A nanobody against a DUF3841 domain-containing protein, one mutation at a time

The target is a DUF3841 domain-containing protein from Bacillota, and the sequence shown may be only one domain of it. The binder is a nanobody of 121 residues. Both chains are numbered sequentially from their first residue as shown here.

Target sequence: MILWTIQPKSTLDIIKEKGVFTCDTNKSEWYNSSNEFHRAYDWLVKEMDNKGIYHPKGLQLPLWAWHTIEYKHQKPDYYEMGFGEEGDELVCIEFEIPDNEVLLSDFDNWSLILNNDFVTKCNNEKEWEEEQQWLDNLPEDERKAAIINSWQRIFNLEAVNNDIRIAGSYIQATFWQLKKEMIRKVEYFTLTKHYHIF

Starting design: EVQLVESGGGTVQPGGSLRLSCEVSGTTDGILVTGWDRQAPGKQRELVATITSDGGTKYADSVKGRFAISRDKDKNTVYLEMNNLKPEDTAVYYCDVERYDPEEKTVLFSWGQGTQVTVSS

The predicted pose of the binder on its target:
Amino acid sequence: MILWTIQPKSTLDIIKEKGVFTCDTNKSEWYNSSNEFHRAYDWLVKEMDNKGIYHPKGLQLPLWAWHTIEYKHQKPDYYEMGFGEEGDELVCIEFEIPDNEVLLSDFDNWSLILNNDFVTKCNNEKEWEEEQQWLDNLPEDERKAAIINSWQRIFNLEAVNNDIRIAGSYIQATFWQLKKEMIRKVEYFTLTKHYHIF
Amino acid sequence: EVQLVESGGGTVQPGGSLRLSCEVSGTTDGILVTGWDRQAPGKQRELVATITSDGGTKYADSVKGRFAISRDKDKNTVYLEMNNLKPEDTAVYYCDVERYDPEEKTVLFSWGQGTQVTVSS
């Protein structure tokens, strides 16, 4: 499948020189992050394993890419979606990766998982109120289990847009290795108030 | 579109020499870097050598002093002179091009089909 990842310009230098790029946990915010953040990532890595994605030895965290932007399989709009600070020198790497090396998930629901929150399936206020009452009435250990079980809904990529939830508009991907031979196109840009391509 | 055709691969004895050629055709405007990578069975693809549009060269440590990259601008051809070949140099050798596309404002990566080099006694 074709995916897009936004990385520092230096990432491309690593790929060219070493032939492969992987997540460097020593340069990430990993060990300064919350317990909720650690639980969410540990769960996601386990789900990658459970779905048969080969886990290279010694890798702790996956890489991230975009699959779907505004309901379409297309590159991100950096003007609307840039993360980082003004003046950061970035690349958008378009790459092709085997389908069996990638786990797709819903972006909006991932934010709920990062906070260890329940991922609702409800489509209206009545259903949502009933769901909230049901959750509130569970014993604490059963409620925690129900929350984690709800996280499986992140892999339902069906488009939904209603008063209760949004899903399927932005689809993200996780994978372990970005290899040099996967790269198709590179767009250089600097984060500004107005996004520019170099 | 850029088309890449590698040639000059073959079987040689240890200590032998080969010259690889890569003919570059099609849309050749905006070429930034031309180079050679190699991939042995069961290994990652690795950089061998590069030459920039202004003639700057880089080499992998494993081939430095034994291999030389050069370009004939008139023929749009890049060469890899391989000397003092060793069994560990056995791989498929790929020509690669990085080209700036001014319409898309992107750098395009292109690869050839590869040419086999075998170093055996």

The starting nanobody meets the target mainly through CDR3, its longest loop, which lies against a target strand running from R184 to Y188. Two backbone hydrogen bonds tie the loop to that strand, one from V107 to V186 and one from F109 to R184. The side chain of F109 sits among L12, K16, I183 and V186 of the target, V107 rests against Y188, L108 against K185, and T106 against E187. Around this core the target surface is rich in lysine, and the binder answers with acids: E98 forms a salt bridge with K16, and D37, in the framework, forms one with K180. W111, also framework, covers K180 and E181.

Everything said here about structures and effects is a plausible but untested prediction from a structural model, not a measurement. Each step changes the best design so far, called the parent, which at first is the starting design.

The first step is K105R. K105 sits in CDR3 and makes only slight contact with the target's E187. K105R appears to have no effect on binding to the target, by the model's estimate, and the parent is kept. R105 makes the same slight contact with E187, while W111 loses its packing against K180. Both side chains are long and positively charged, which probably explains why the acidic neighbor accepts either.

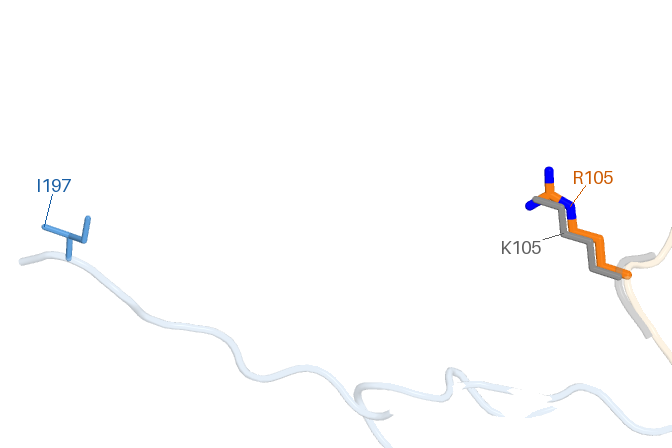
Close-up of K105R, with the old side chain in gray, the new one in orange and the target's I197 in blue. The close-ups each come from a single predicted structure, whose polar contacts are dashed; some don't hold up in repeat predictions, and the text doesn't count them.

The next step, K105V, changes the same residue, still lysine in the parent and still only grazing E187. In simulations of the complex with the target, the K105V variant is predicted to bind much less favorably than the parent, which stays in place. The model no longer settles on a reliable placement for the binder, so the new contacts cannot be read. Valine is short and uncharged, and the likely loss is the positive charge near E187 that arginine preserves.

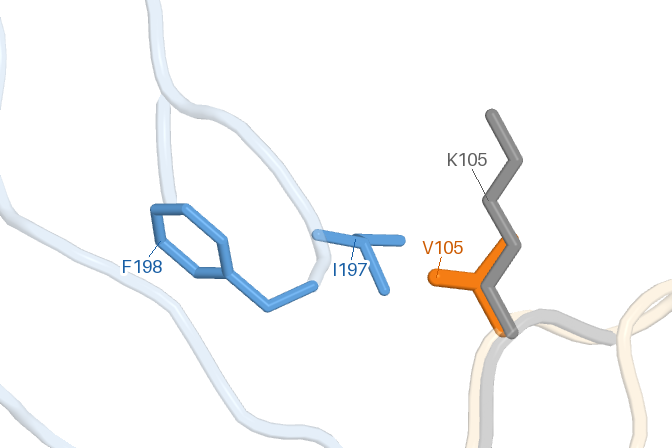
Close-up of K105V, laid onto the earlier design's pose, with the target's I197 and F198.

F109N comes next. In the parent, F109 makes the broadest contact of the loop, touching L12, K16, I183 and V186 of the target, and its backbone hydrogen-bonds to R184. Introducing F109N is predicted to lower binding to the target by a large margin, and the parent is unchanged. The variant has no dependable predicted pose. Asparagine is smaller and polar, so it probably cannot replace the nonpolar contact that the phenyl ring makes with L12, I183 and V186.

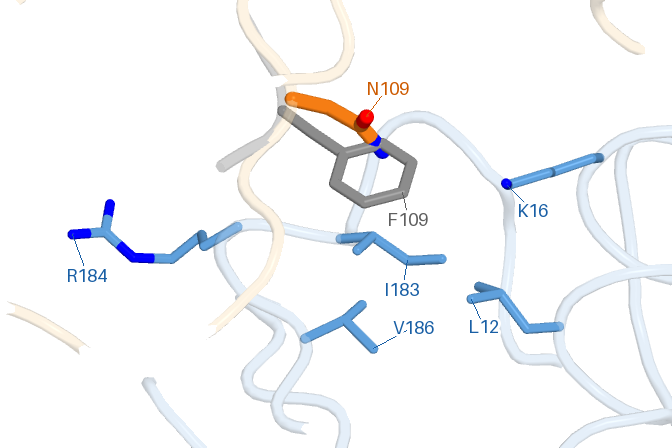
Close-up of F109N, laid onto the earlier design's pose, with the target's L12, K16, I183, R184 and V186.

The fourth step is V107P. V107 holds the loop to the target strand through its backbone hydrogen bond with V186, and its side chain lies against Y188. V107P probably impairs binding severely, according to the model, and the parent carries on as before. The predicted complex loses its definition. Proline restricts the backbone and has no N–H of its own, so it is probably a poor candidate for a position whose backbone is engaged with the target.

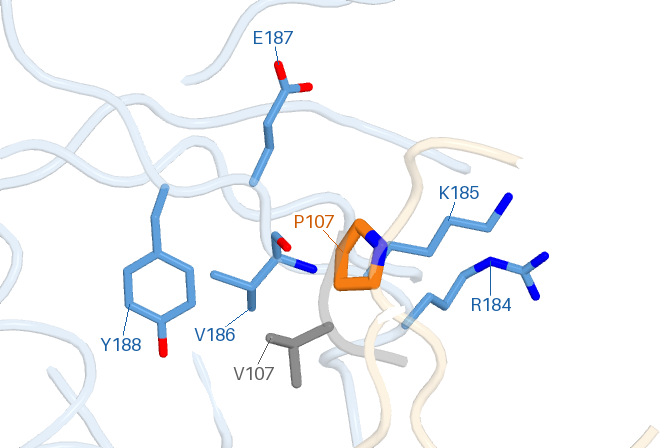
Close-up of V107P, laid onto the earlier design's pose, with the target's R184, K185, V186, E187 and Y188.

In E98K, the residue replaced is the CDR3 glutamate that forms a salt bridge with K16 of the target. Predicted affinity for the target after E98K: strongly reduced. The parent is retained, and the model cannot place the variant with any certainty. The mutation reverses the charge, putting a lysine where it would face another lysine, so repulsion probably replaces attraction.

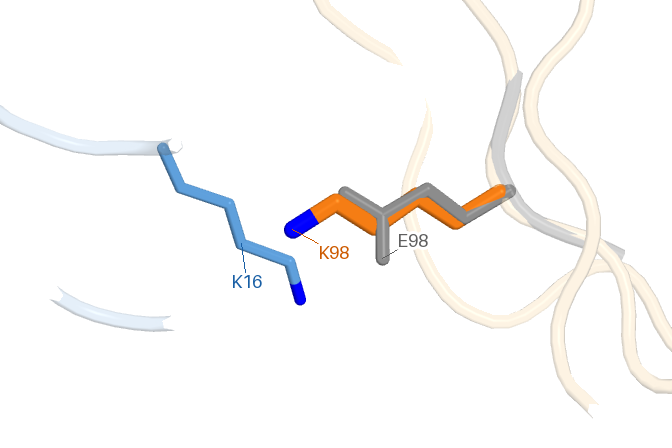
Close-up of E98K, laid onto the earlier design's pose, with the target's K16.

The sixth step is D96W. D96 is near the start of CDR3 and, in the parent, only brushes K180 of the target. For the D96W variant, the interface with the target is predicted to bind far worse, and the parent remains. No trustworthy arrangement of the two chains emerges. Tryptophan removes an acid close to a lysine and adds a great deal of bulk; either could matter, and the slight original contact does not say which.

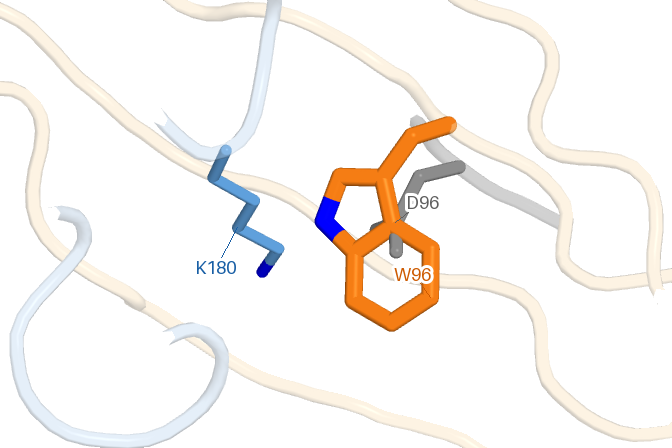
Close-up of D96W, with the target's K180.

L108T replaces a CDR3 leucine that lies against K185 of the target. L108T appears to have no effect on binding to the target in the model, so the parent is not replaced. T108 keeps only faint contact with R184 and K185. The leucine's greasy contact with a charged lysine was probably worth little, since a smaller, more polar residue does as well.

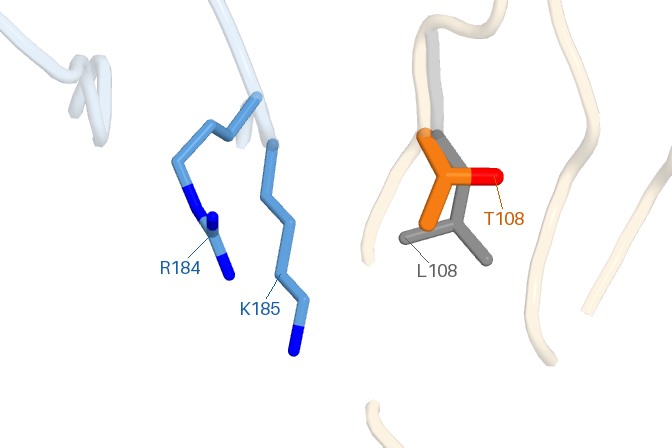
Close-up of L108T, with the target's R184 and K185.

Y100I changes a CDR3 tyrosine that has no lasting contact with the target in the parent. In simulations of the complex with the target, the Y100I variant is expected to bind less favorably than the parent, a clear drop though not among the most severe, and the parent stands. The predicted pose becomes unreliable. Because Y100 touches nothing steadily on the target, the contacts do not explain the loss; the tyrosine may matter to the loop itself, but that is a guess.

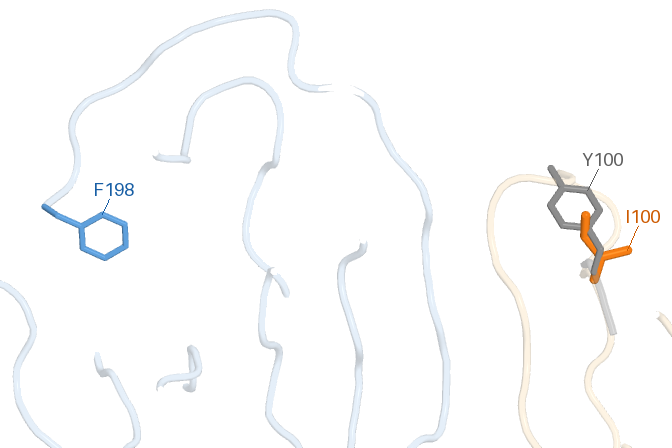
Close-up of Y100I, with the target's F198.

F109L returns to the phenylalanine that contacts L12, K16, I183 and V186 and hydrogen-bonds through its backbone to R184. Introducing F109L is expected to lower binding to the target greatly, and the parent is kept. Again the model finds no placement it can stand behind. Leucine is nonpolar, so greasiness alone does not seem to be enough here; the wider, flat aromatic ring is probably what this patch needs.

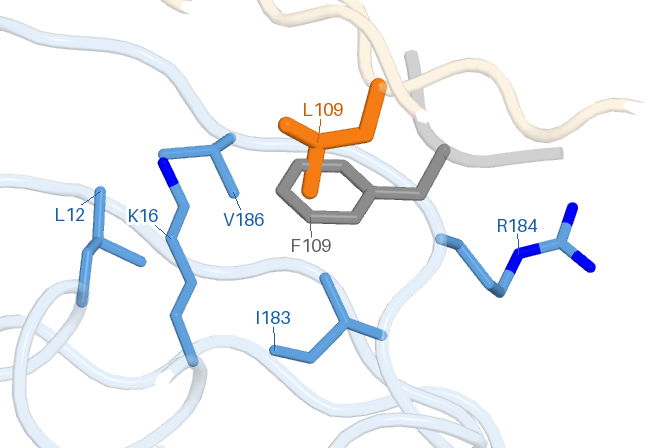
Close-up of F109L, with the target's L12, K16, I183, R184 and V186.

V107I is a very small change, adding a single carbon to the side chain that rests on Y188, next to the backbone hydrogen bond with V186. V107I probably impairs binding, and the predicted loss is large. The parent is unchanged, and the variant's position on the target is uncertain. Isoleucine shares valine's branching and nonpolar character, so the likeliest objection is its extra size.

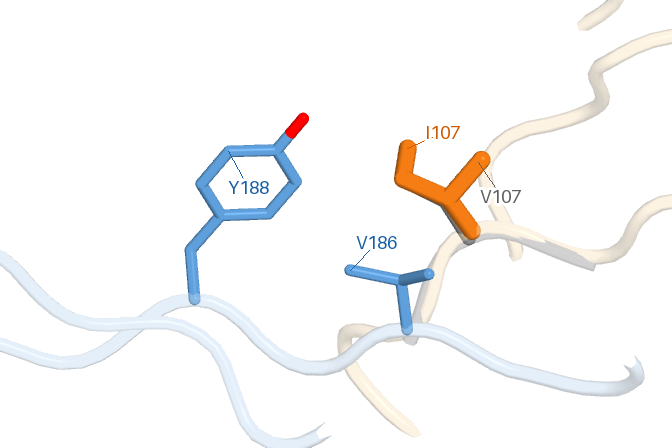
Close-up of V107I, with the target's V186 and Y188.

V107Q tests the same residue, with the same Y188 and V186 contacts, using a longer and polar side chain. Predicted affinity for the target after V107Q: greatly reduced. The parent holds, and the binding pose is lost from confident prediction. Glutamine is both bigger than valine and polar, two features that probably suit the contact with Y188 poorly.

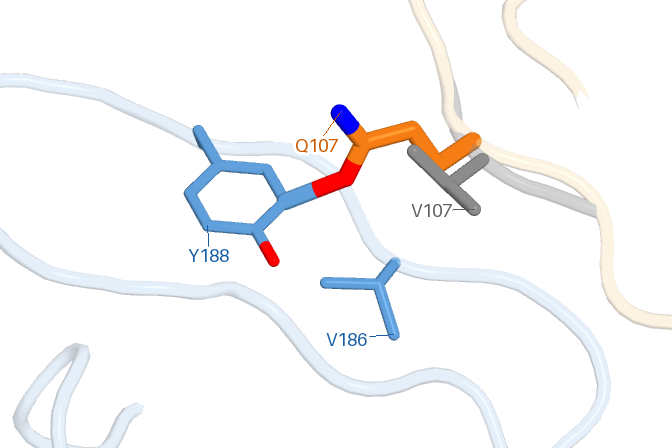
Close-up of V107Q, with the target's V186 and Y188.

D96T revisits the aspartate that lightly contacts K180. For the D96T variant, the interface with the target is predicted to bind much worse, and the parent is still the starting design. The model gives no firm pose. Threonine is small, so excess bulk is an unlikely cause this time; losing the negative charge near K180 is the more likely one.

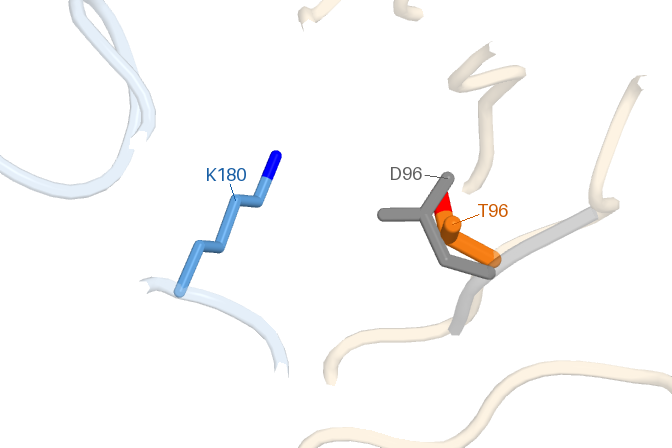
Close-up of D96T, laid onto the earlier design's pose, with the target's K180.

E98L removes the charge of E98, and with it the salt bridge to K16, without reversing it. E98L appears to impair binding to the target badly in the model, and the parent is retained. The complex is once more poorly defined. Since a neutral side chain fails as lysine did, the position probably needs a negative charge opposite K16, not merely the absence of a positive one.

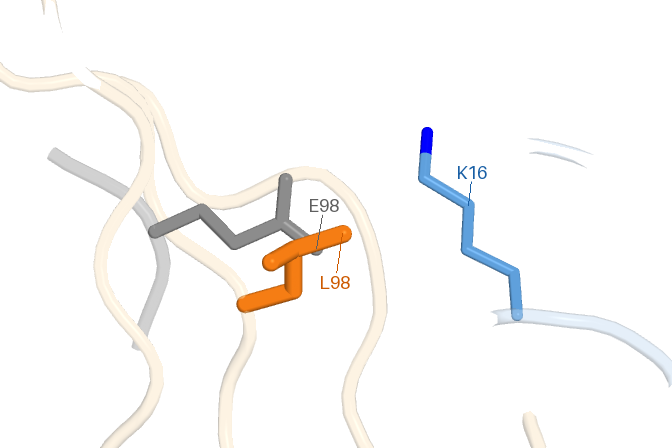
Close-up of E98L, with the target's K16.

T106V acts on the CDR3 threonine that sits against E187 of the target. In simulations of the complex with the target, the T106V variant is predicted to bind more favorably than the parent, and it becomes the new parent. V106 keeps the contact with E187, so that contact does not account for the gain. Valine is nearly the same size as threonine but lacks its hydroxyl, and a less polar side chain may be more at ease against the strand.

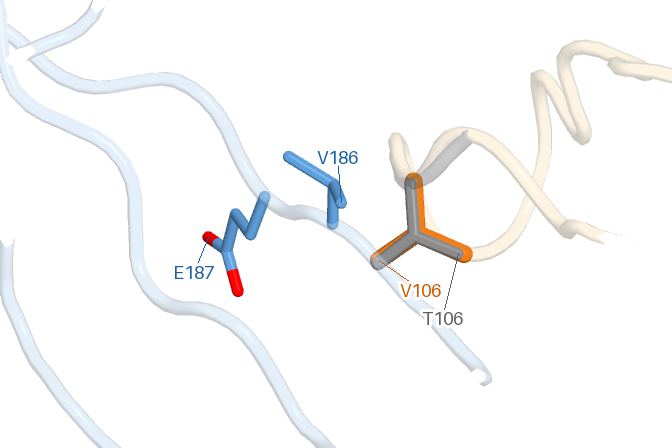
Close-up of T106V, with the target's V186 and E187.

D96Y is made on the parent carrying V106. There D96 forms a salt bridge with K180, a firmer contact than it had in the starting design. Introducing D96Y is predicted to raise binding to the target, and the variant becomes the parent. Y96 gives up the salt bridge and lies against K180 instead; elsewhere, the binder's E104 gains a salt bridge with K185, and V106 now also touches K185. An aromatic ring can rest well against a lysine side chain, and the new salt bridge probably helps too. Why tyrosine succeeds where tryptophan failed is not clear from the contacts, and the tryptophan was tried without V106.

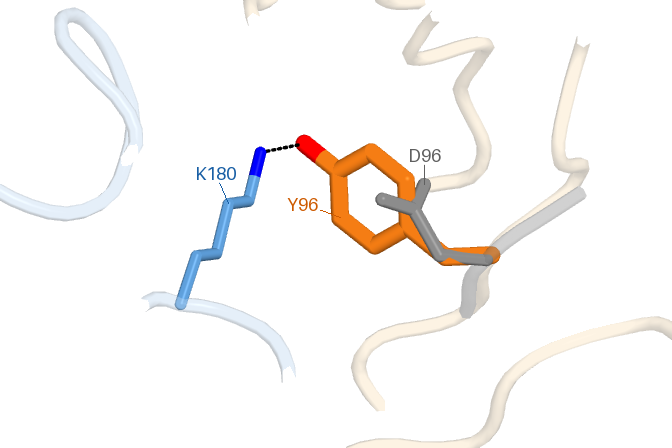
Close-up of D96Y, with the target's K180.

L108E follows, on the parent with V106 and Y96, where L108 still lies against K185. L108E probably improves binding in the model's estimate, and it is carried forward. E108 touches R184 and K185 only faintly, as threonine did, so close packing is probably not the source of the gain. A negative charge near two positive residues is the likely advantage.

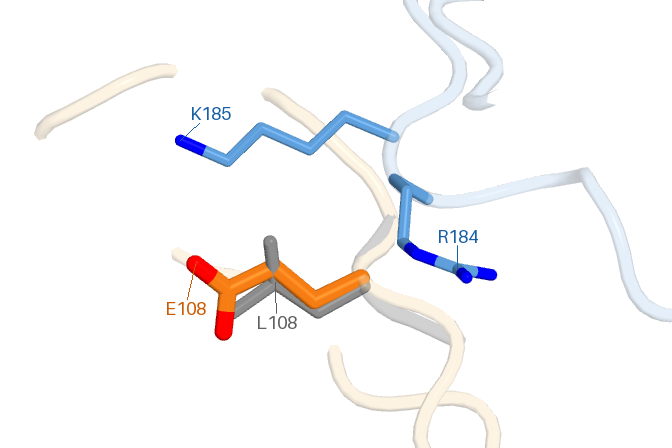
Close-up of L108E, with the target's R184 and K185.

V107F is tried on the parent with V106, Y96 and E108, where V107 keeps its backbone hydrogen bond with V186 and its contact with Y188. Predicted affinity for the target after V107F: sharply reduced. The parent stays. Here the model does show the interface, and F107 retains both the hydrogen bond and the Y188 contact. What disappears is nearby: D37 no longer packs against K180, nor V106 against V186. The larger ring may crowd its neighbors, though these losses seem modest beside so large a drop.

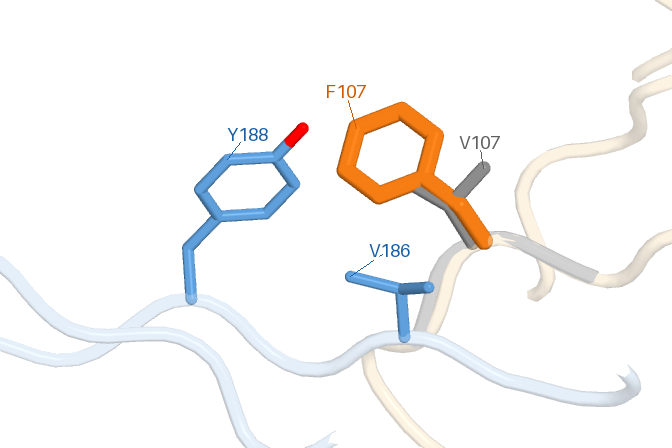
Close-up of V107F, with the target's V186 and Y188.

The best design is therefore the starting nanobody with T106V, D96Y and L108E, and it is predicted to bind far better than the start.

Final design: EVQLVESGGGTVQPGGSLRLSCEVSGTTDGILVTGWDRQAPGKQRELVATITSDGGTKYADSVKGRFAISRDKDKNTVYLEMNNLKPEDTAVYYCYVERYDPEEKVVEFSWGQGTQVTVSS

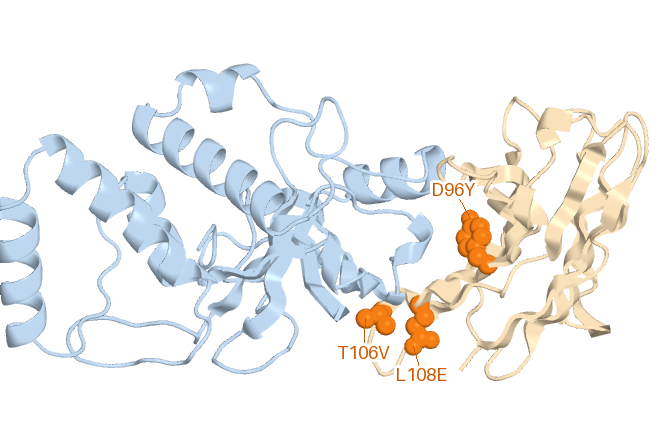
The whole final complex, with the target in pale blue, the binder in pale orange and the side chains that differ from the start as orange spheres.

In this final model, CDR3 still holds the strand through the backbones of V107 and F109, while V106 covers K185, V186 and E187. The binder's acids meet the target's lysines in three salt bridges, D37 with K180, E98 with K16 and E104 with K185. In the framework, R45 pairs with E181, Q44 touches V20, and W111 covers K180 and E181.

What the predictions favor, then, is a loop that lies along the target's R184 to Y188 strand and matches its charges. Position 109 wants phenylalanine, since neither asparagine nor leucine serves. Position 107 wants valine itself: proline, isoleucine, glutamine and phenylalanine all do badly, even when the strand contact survives. Position 98 needs an acid facing K16, and position 105 a long, positive side chain near E187. Position 106 favors nonpolar valine over threonine. Position 108 is tolerant, accepting leucine or threonine equally, and gains from glutamate near R184 and K185. Position 96 favors tyrosine against K180, with the caution that this was seen only alongside V106, while tryptophan and threonine failed without it. Y100 is best left alone, although its role is unexplained. Above all, the predictions advise against losing the acid opposite K16, replacing the aromatic ring at 109, or enlarging the side chain at 107.